# Design review: a minibinder against a Bacteroidales metal transporter

Target, a Bacteroidales metal transporter or possibly one domain of it: MKSILIVEDDITFGMMLKTWLSKKGFQVSSVSTIARAQKYIEVQTVDLILSDLRLPDQEGIDLLKWMNKEQIAIPLIIMTGYADIQSAVQAIKLGAGDI

Starting minibinder, 79 residues: MLSEEEEKERREELKKAVERFKKKYPQIDVDSIMREFSSIDAITLFKALVVFVEVGEWAGEEELITSEGFRKFVREELL

Here is the predicted structure of the unmutated complex.
Amino acid sequence: MKSILIVEDDITFGMMLKTWLSKKGFQVSSVSTIARAQKYIEVQTVDLILSDLRLPDQEGIDLLKWMNKEQIAIPLIIMTGYADIQSAVQAIKLGAGDI
Amino acid sequence: MLSEEEEKERREELKKAVERFKKKYPQIDVDSIMREFSSIDAITLFKALVVFVEVGEWAGEEELITSEGFRKFVREELL
Repeated sequence: MKSILIVEDDITFGMMLKTWLSKKGFQVSSVSTIARAQKYIEVQTVDLILSDLRLPDQEGIDLLKWMNKEQIAIPLIIMTGYADIQSAVQAIKLGAGDI
Repeated sequence: MLSEEEEKERREELKKAVERFKKKYPQIDVDSIMREFSSIDAITLFKALVVFVEVGEWAGEEELITSEGFRKFVREELL
């Protein structure tokens, strides 16, 4: 069963996504800040992250930067499409030596 | 003051995100969707569309990468 982490401070929208994705058969958790997302990722298995662009404490891009620094290779979708999530997937090979 | 500048910046960011999305998913009629569901906040609707399509692509679910699939989702979950 694949696990999805939602990072969204709009509680109503986050709950809608969680309910919908759970109906699709995913295990879904939701947090409202980047800091809480980081703590969650450190101790729980996550197969996909859905992050809002702007959160109360940081931005979704900052989560991606932290993940790259920590060599955490989880696909990340910025929900406005601003950041290229496929670039984050390619970052799964950090330190692999690709040009 | 700064909130006015921030709103303009966010509108420009959304516009760029929509154009990038249209290039990546030309089979999705974003303009028609945004027009049909104009009673829903545009940012909220677009965020839902991004999640719907990108999760669908990640999971390999063909139904989740169509305009009609998204319209059905909106009617069932957002309205």

The site is a largely hydrophobic surface that includes target F13, M16, L17, W20, L50 and M79, along with the charged E8, D52 and K23. Binder helix 3 makes most of the starting contacts, while helix 4 lies against target M16 and W20.

All structures and outcomes here come from computed predictions, not from affinity measurements. Each variant is made from, and compared with, the best design so far, called the incumbent.

## Variant 1: K47Q

The mutation is K to Q at position 47, in helix 3. The lysine forms salt bridges with target E8 and D52 and rests against F13, M79 and T80.

The variant ranks worse and is dropped. Glutamine still touches target F13 and M79 and hydrogen-bonds to the M79 backbone, but the salt bridges disappear. A neutral amide is probably a poor substitute for a positive charge beside these carboxylates.

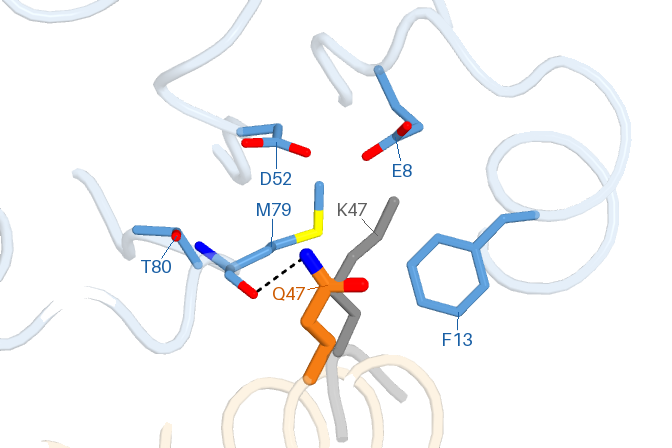
K47Q, with the old side chain in gray, the new one in orange and target E8, F13, D52, M79 and T80 in blue. These views use one predicted model apiece and draw its polar contacts as dashes; the discussion ignores those that don't recur across predictions.

## Variant 2: R20S, F52L, F73P, L78D

This variant combines R to S at position 20, F to L at 52, F to P at 73 and L to D at 78. Binder F52, F73 and L78 together cover target M16 and W20, while R20, in helix 1, only grazes the target.

The calculation disfavors it. The pose shifts, and although binder L52 reaches target W20 and L21, positions 73 and 78 lose their packing. Proline may disturb helix 4, and aspartate suits a nonpolar patch poorly, but their effects cannot be separated.

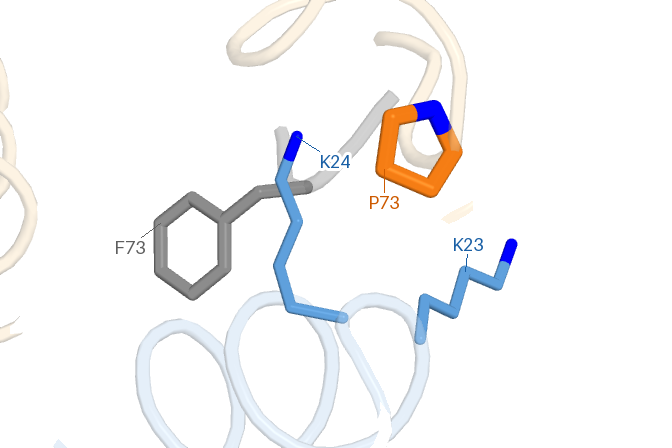
F73P near target K23 and K24, with the old binder laid onto the new pose.

## Variant 3: V50A

V to A at position 50 shortens a helix 3 side chain that leans on target M79.

It ranks below the incumbent. Alanine holds no lasting contact, the binder moves, and its T44 leaves target F13. Valine's branched side chain likely helps seat the helix.

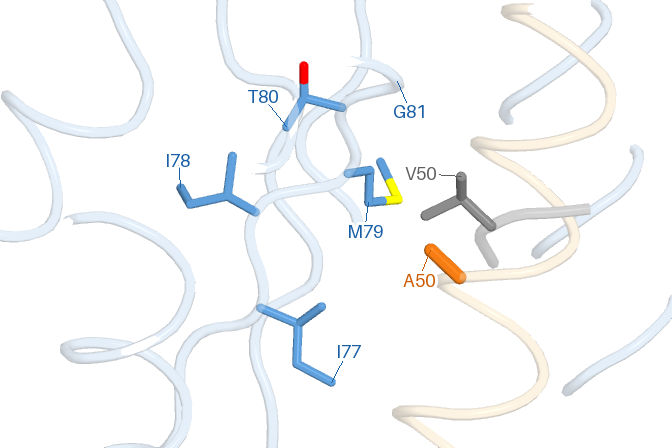
V50A beside target residues I77 through G81.

## Variant 4: F46Y, V50P, V51A, E54L

Helix 3 takes F to Y at position 46, V to P at 50, V to A at 51 and E to L at 54. The phenylalanine brushes target T80, both valines meet target M79, V51 also meets target L17, and the glutamate lies against target I77.

The combination is disfavored. In a shifted pose, binder Y46 and P50 touch target Y82 and A83 respectively, and binder K47 loses target M79. A mid-helix proline is a plausible cause, though it is not tested alone.

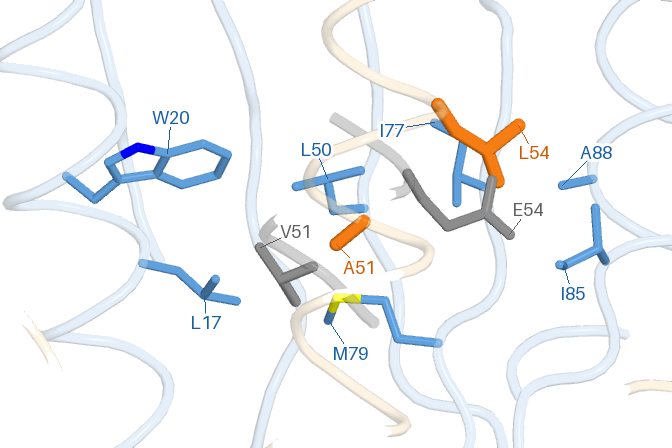
E54L and V51A among target residues including L17, W20, I77 and M79.

## Variant 5: T44M, K47V, V50F, W58Y

The mutations, all in helix 3, are T to M at position 44, K to V at 47, V to F at 50 and W to Y at 58. In that order, the old residues engage target F13, the E8 and D52 pair, M79, and a patch of K2, I4, F26, D47 and L48.

This variant ranks far worse, and its placement is too uncertain for contacts to be read. Removing the lysine probably contributes, given variant 1.

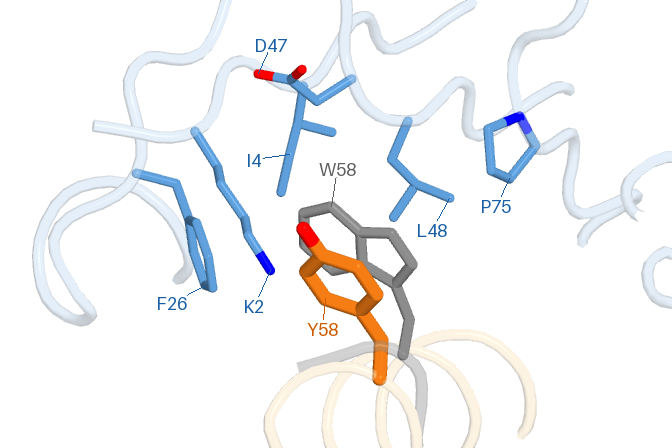
W58Y laid onto the earlier design's pose, near target K2, I4, F26, D47, L48 and P75.

## Variant 6: K24T, V51P, V55T, F73Q

Here K to T at position 24 accompanies V to P at 51, V to T at 55 and F to Q at 73. The lysine skims target Q86, the valines cover target L17, M79 and L50, and the phenylalanine meets target M16 and W20.

The calculation strongly disfavors the result and finds no reliable pose. A proline in helix 3 and polar groups at hydrophobic contacts could each be responsible.

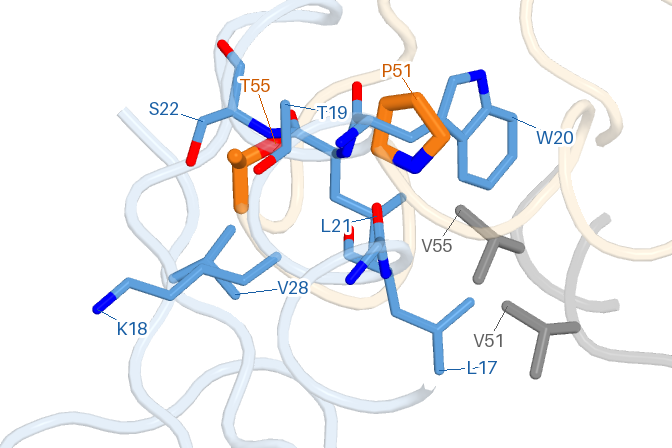
V55T and V51P laid onto the earlier design's pose, near target L17, W20 and L21.

## Variant 7: K24S

K to S at position 24 replaces the helix 1 lysine that just reaches target Q86.

The ranking is essentially unchanged, so the starting design remains the incumbent. Serine makes no persistent contact, which suggests that this peripheral position contributes little.

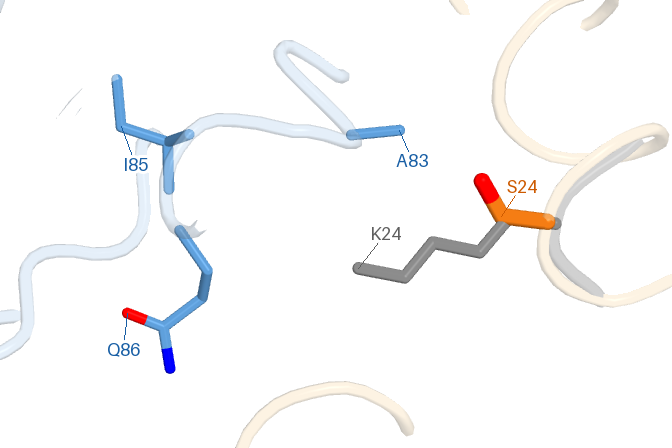
K24S with target A83, I85 and Q86.

## Variant 8: E77Y

In helix 4, E to Y at position 77 replaces a glutamate that lies on target W20 and forms a salt bridge with target K23.

The variant ranks better and becomes the incumbent. Tyrosine packs against target M16 and W20, and binder L64 also gains contact with that tryptophan. Covering this nonpolar patch with a ring appears to be worth more than the lost salt bridge.

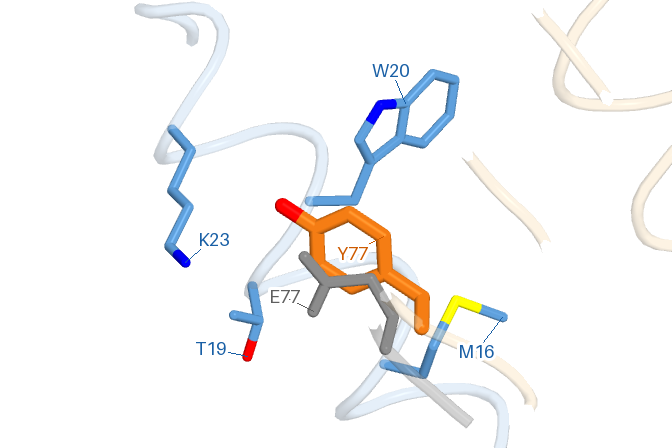
E77Y with target M16, T19, W20 and K23.

## Variant 9: A17V, E54R, V55L, Y77W

This set is A to V at position 17, E to R at 54, V to L at 55 and Y to W at 77. The alanine grazes target G81 and A83, the glutamate meets I77, the valine L50, and the tyrosine M16 and W20.

It ranks about level and is not kept. Binder W77 extends to target T19 and K23, binder V17 reaches target T80 and I85, and binder L55 switches to target L21. Losses elsewhere, including binder V51 against target L17, may offset the gains.

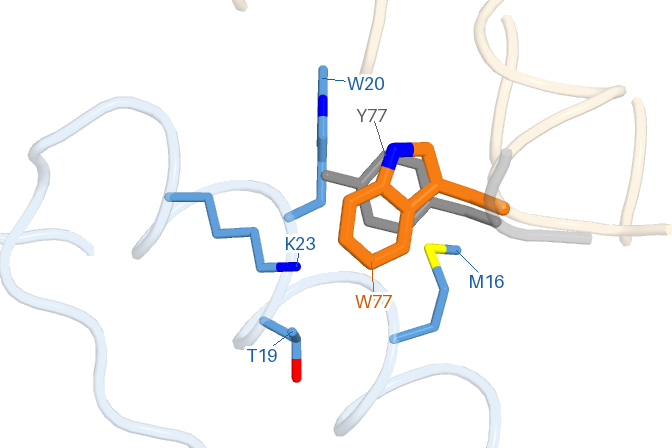
Y77W beside target M16, T19, W20 and K23.

## Variant 10: F52W

F to W at position 52 enlarges a helix 3 ring that sits against target W20.

The mutation is disfavored. The new ring keeps the same partner, while binder L64 loses its contact with target W20. That loss also occurs in variant 9 with no net penalty, so the contacts offer no clear explanation.

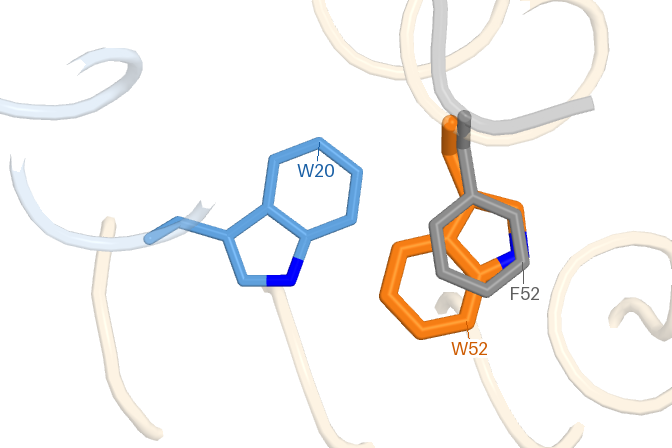
F52W next to target W20.

## Variant 11: F21L, Y25W, I43F

The mutations are F to L at position 21 in helix 1, Y to W at 25 in a loop and I to F at 43 in helix 3. Of the old residues, only the isoleucine reaches the target, lightly, at G81.

The calculation favors this variant, and all three mutations carry forward. Binder L21 brushes target Y82, while W25 and F43 make no stable target contact. Elsewhere, binder R20 gains target A83 and binder V51 gains target W20. The benefit may be indirect, through the binder's own packing, and no single mutation can be credited.

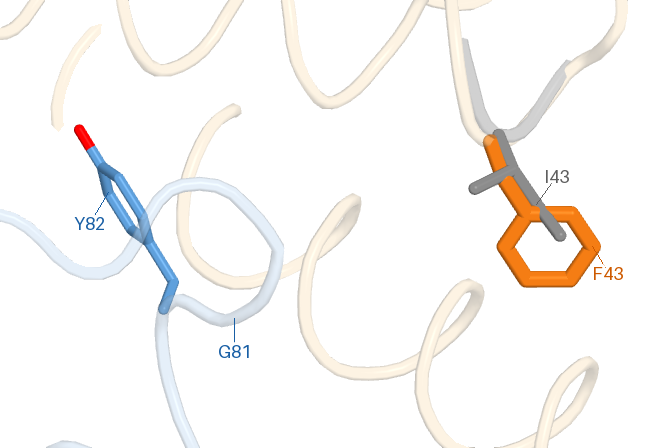
I43F with target G81 and Y82.

## Variant 12: G56M

G to M at position 56 adds a side chain where helix 3 has no regular target contact.

The result is comparable to the incumbent, which stays. Methionine only skims target W20 and K24, and binder V51 loses target W20, so there seems to be little net gain in packing.

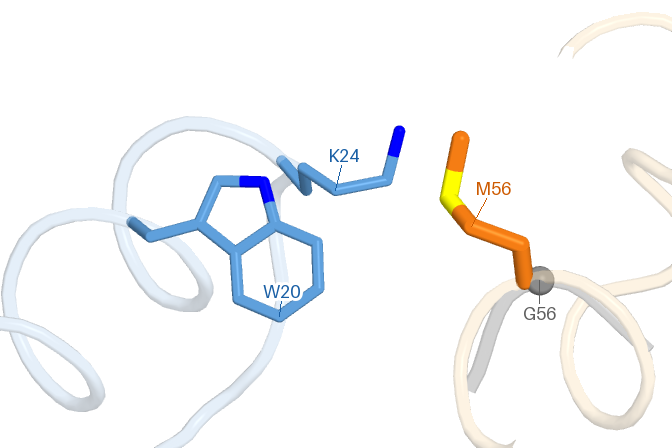
G56M near target W20 and K24.

## Variant 13: L78M

L to M at position 78 exchanges a helix 4 residue resting on target M16.

The ranking hardly moves, and leucine is retained. Methionine keeps the same contact, suggesting that either hydrophobic side chain serves here.

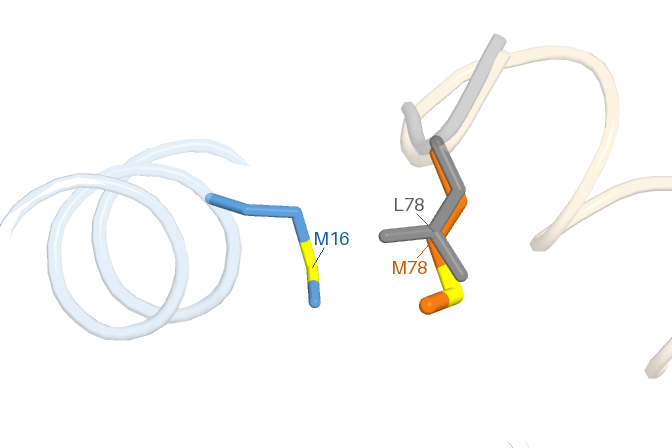
L78M beside target M16.

## Variant 14: S39V, V51A, F52W, G56M

This variant joins S to V at position 39, in a loop, with V to A at 51, F to W at 52 and G to M at 56. Binder V51 touches target W20 and M79, and binder F52 touches W20. The other two have no consistent target partner.

It ranks better and replaces the incumbent. Binder A51 keeps target M79, W52 packs against target W20, M56 grazes target W20 and K24, and V39 stays out of contact. Tested alone, W52 ranks worse and M56 is neutral, so context evidently matters. The smaller residue at 51 may make room for tryptophan, but the mutations inherited from variant 11 could also play a part.

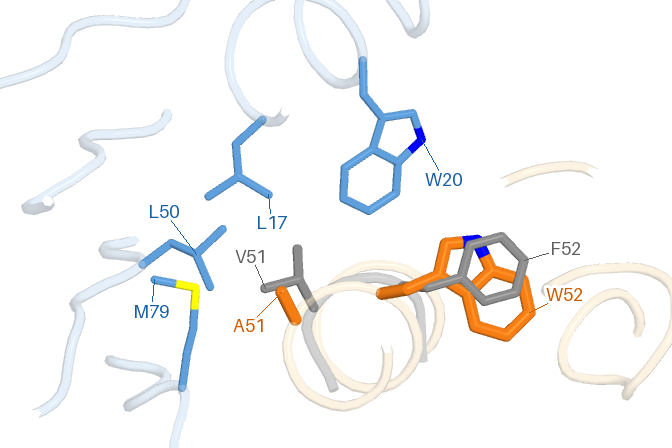
V51A and F52W with target L17, W20, L50 and M79.

## Variant 15: E54D

E to D at position 54 shortens the acidic helix 3 residue lying against target I77.

The calculation shows no real preference, so glutamate stays. Aspartate preserves the contact, which apparently does not depend on the extra length.

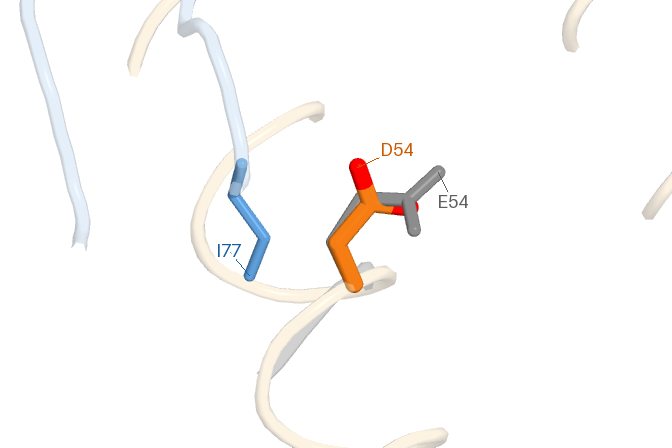
E54D next to target I77.

## Variant 16: E13M, A17M, V55A, F73L

The mutations are E to M at position 13, A to M at 17, V to A at 55 and F to L at 73. In helix 1, E13 touches target Y82 near the like-charged D84, and A17 touches target G81. Binder V55 covers target W20 and L50, and F73 covers target M16 and W20.

The variant ranks far worse. The pose changes, and binder M17 meets target T80, but A55 makes only glancing contacts and L73 lacks the contact with target M16. Thinner hydrophobic packing is a likely cause, although the helix 1 mutations may contribute.

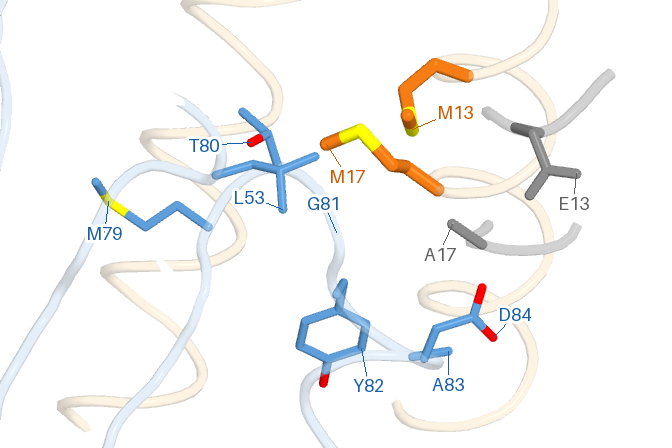
E13M and A17M with target L53 and residues M79 through D84.

## Variant 17: R10W

R to W at position 10 replaces a helix 1 arginine at the fringe of target Y82.

It is disfavored and set aside. Tryptophan packs more fully against target Y82, so the contacts do not account for the decline.

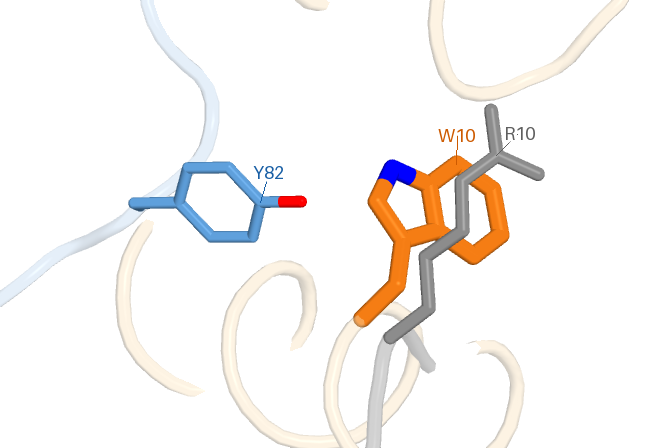
R10W beside target Y82.

## The resulting design

Variant 14 is the best overall: MLSEEEEKERREELKKAVERLKKKWPQIDVDSIMREFSVIDAFTLFKALVAWVEVMEWAGEEELITSEGFRKFVREYLL

It carries the mutations of variants 8, 11 and 14, ranks far better than the start and has a confidently predicted interface.

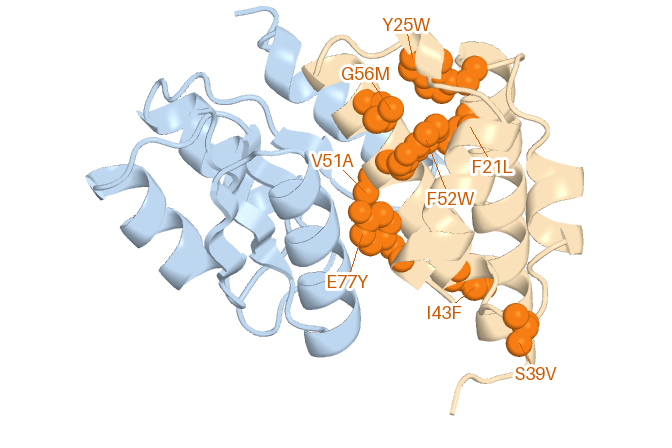
The final complex, with the target in pale blue, the binder in pale orange and side chains that differ from the start as orange spheres.

## What the predictions favor at this site

Helix 3 carries the modelled interface. The predictions favor lysine at binder position 47, paired with target E8 and D52, and valine over alanine at 50. Binder V55 covers target W20 and L50, while W58 spans the patch around target I4, F26 and L48, though neither is mutated alone. Alanine at 51 and tryptophan at 52 are favored only as part of a combination, and position 54 accepts either acidic residue.

On helix 4, the calculation prefers nonpolar cover for target M16 and W20. Tyrosine at 77 is the one improvement isolated by a single mutation. It sits alongside phenylalanine at 73 and either leucine or methionine at 78.

The predictions argue against neutralizing position 47, shrinking position 50 or placing tryptophan at 10. With less certainty, because these mutations come in groups, they also argue against prolines in helices 3 and 4, small or polar residues at 55 and 73, and an acid at 78.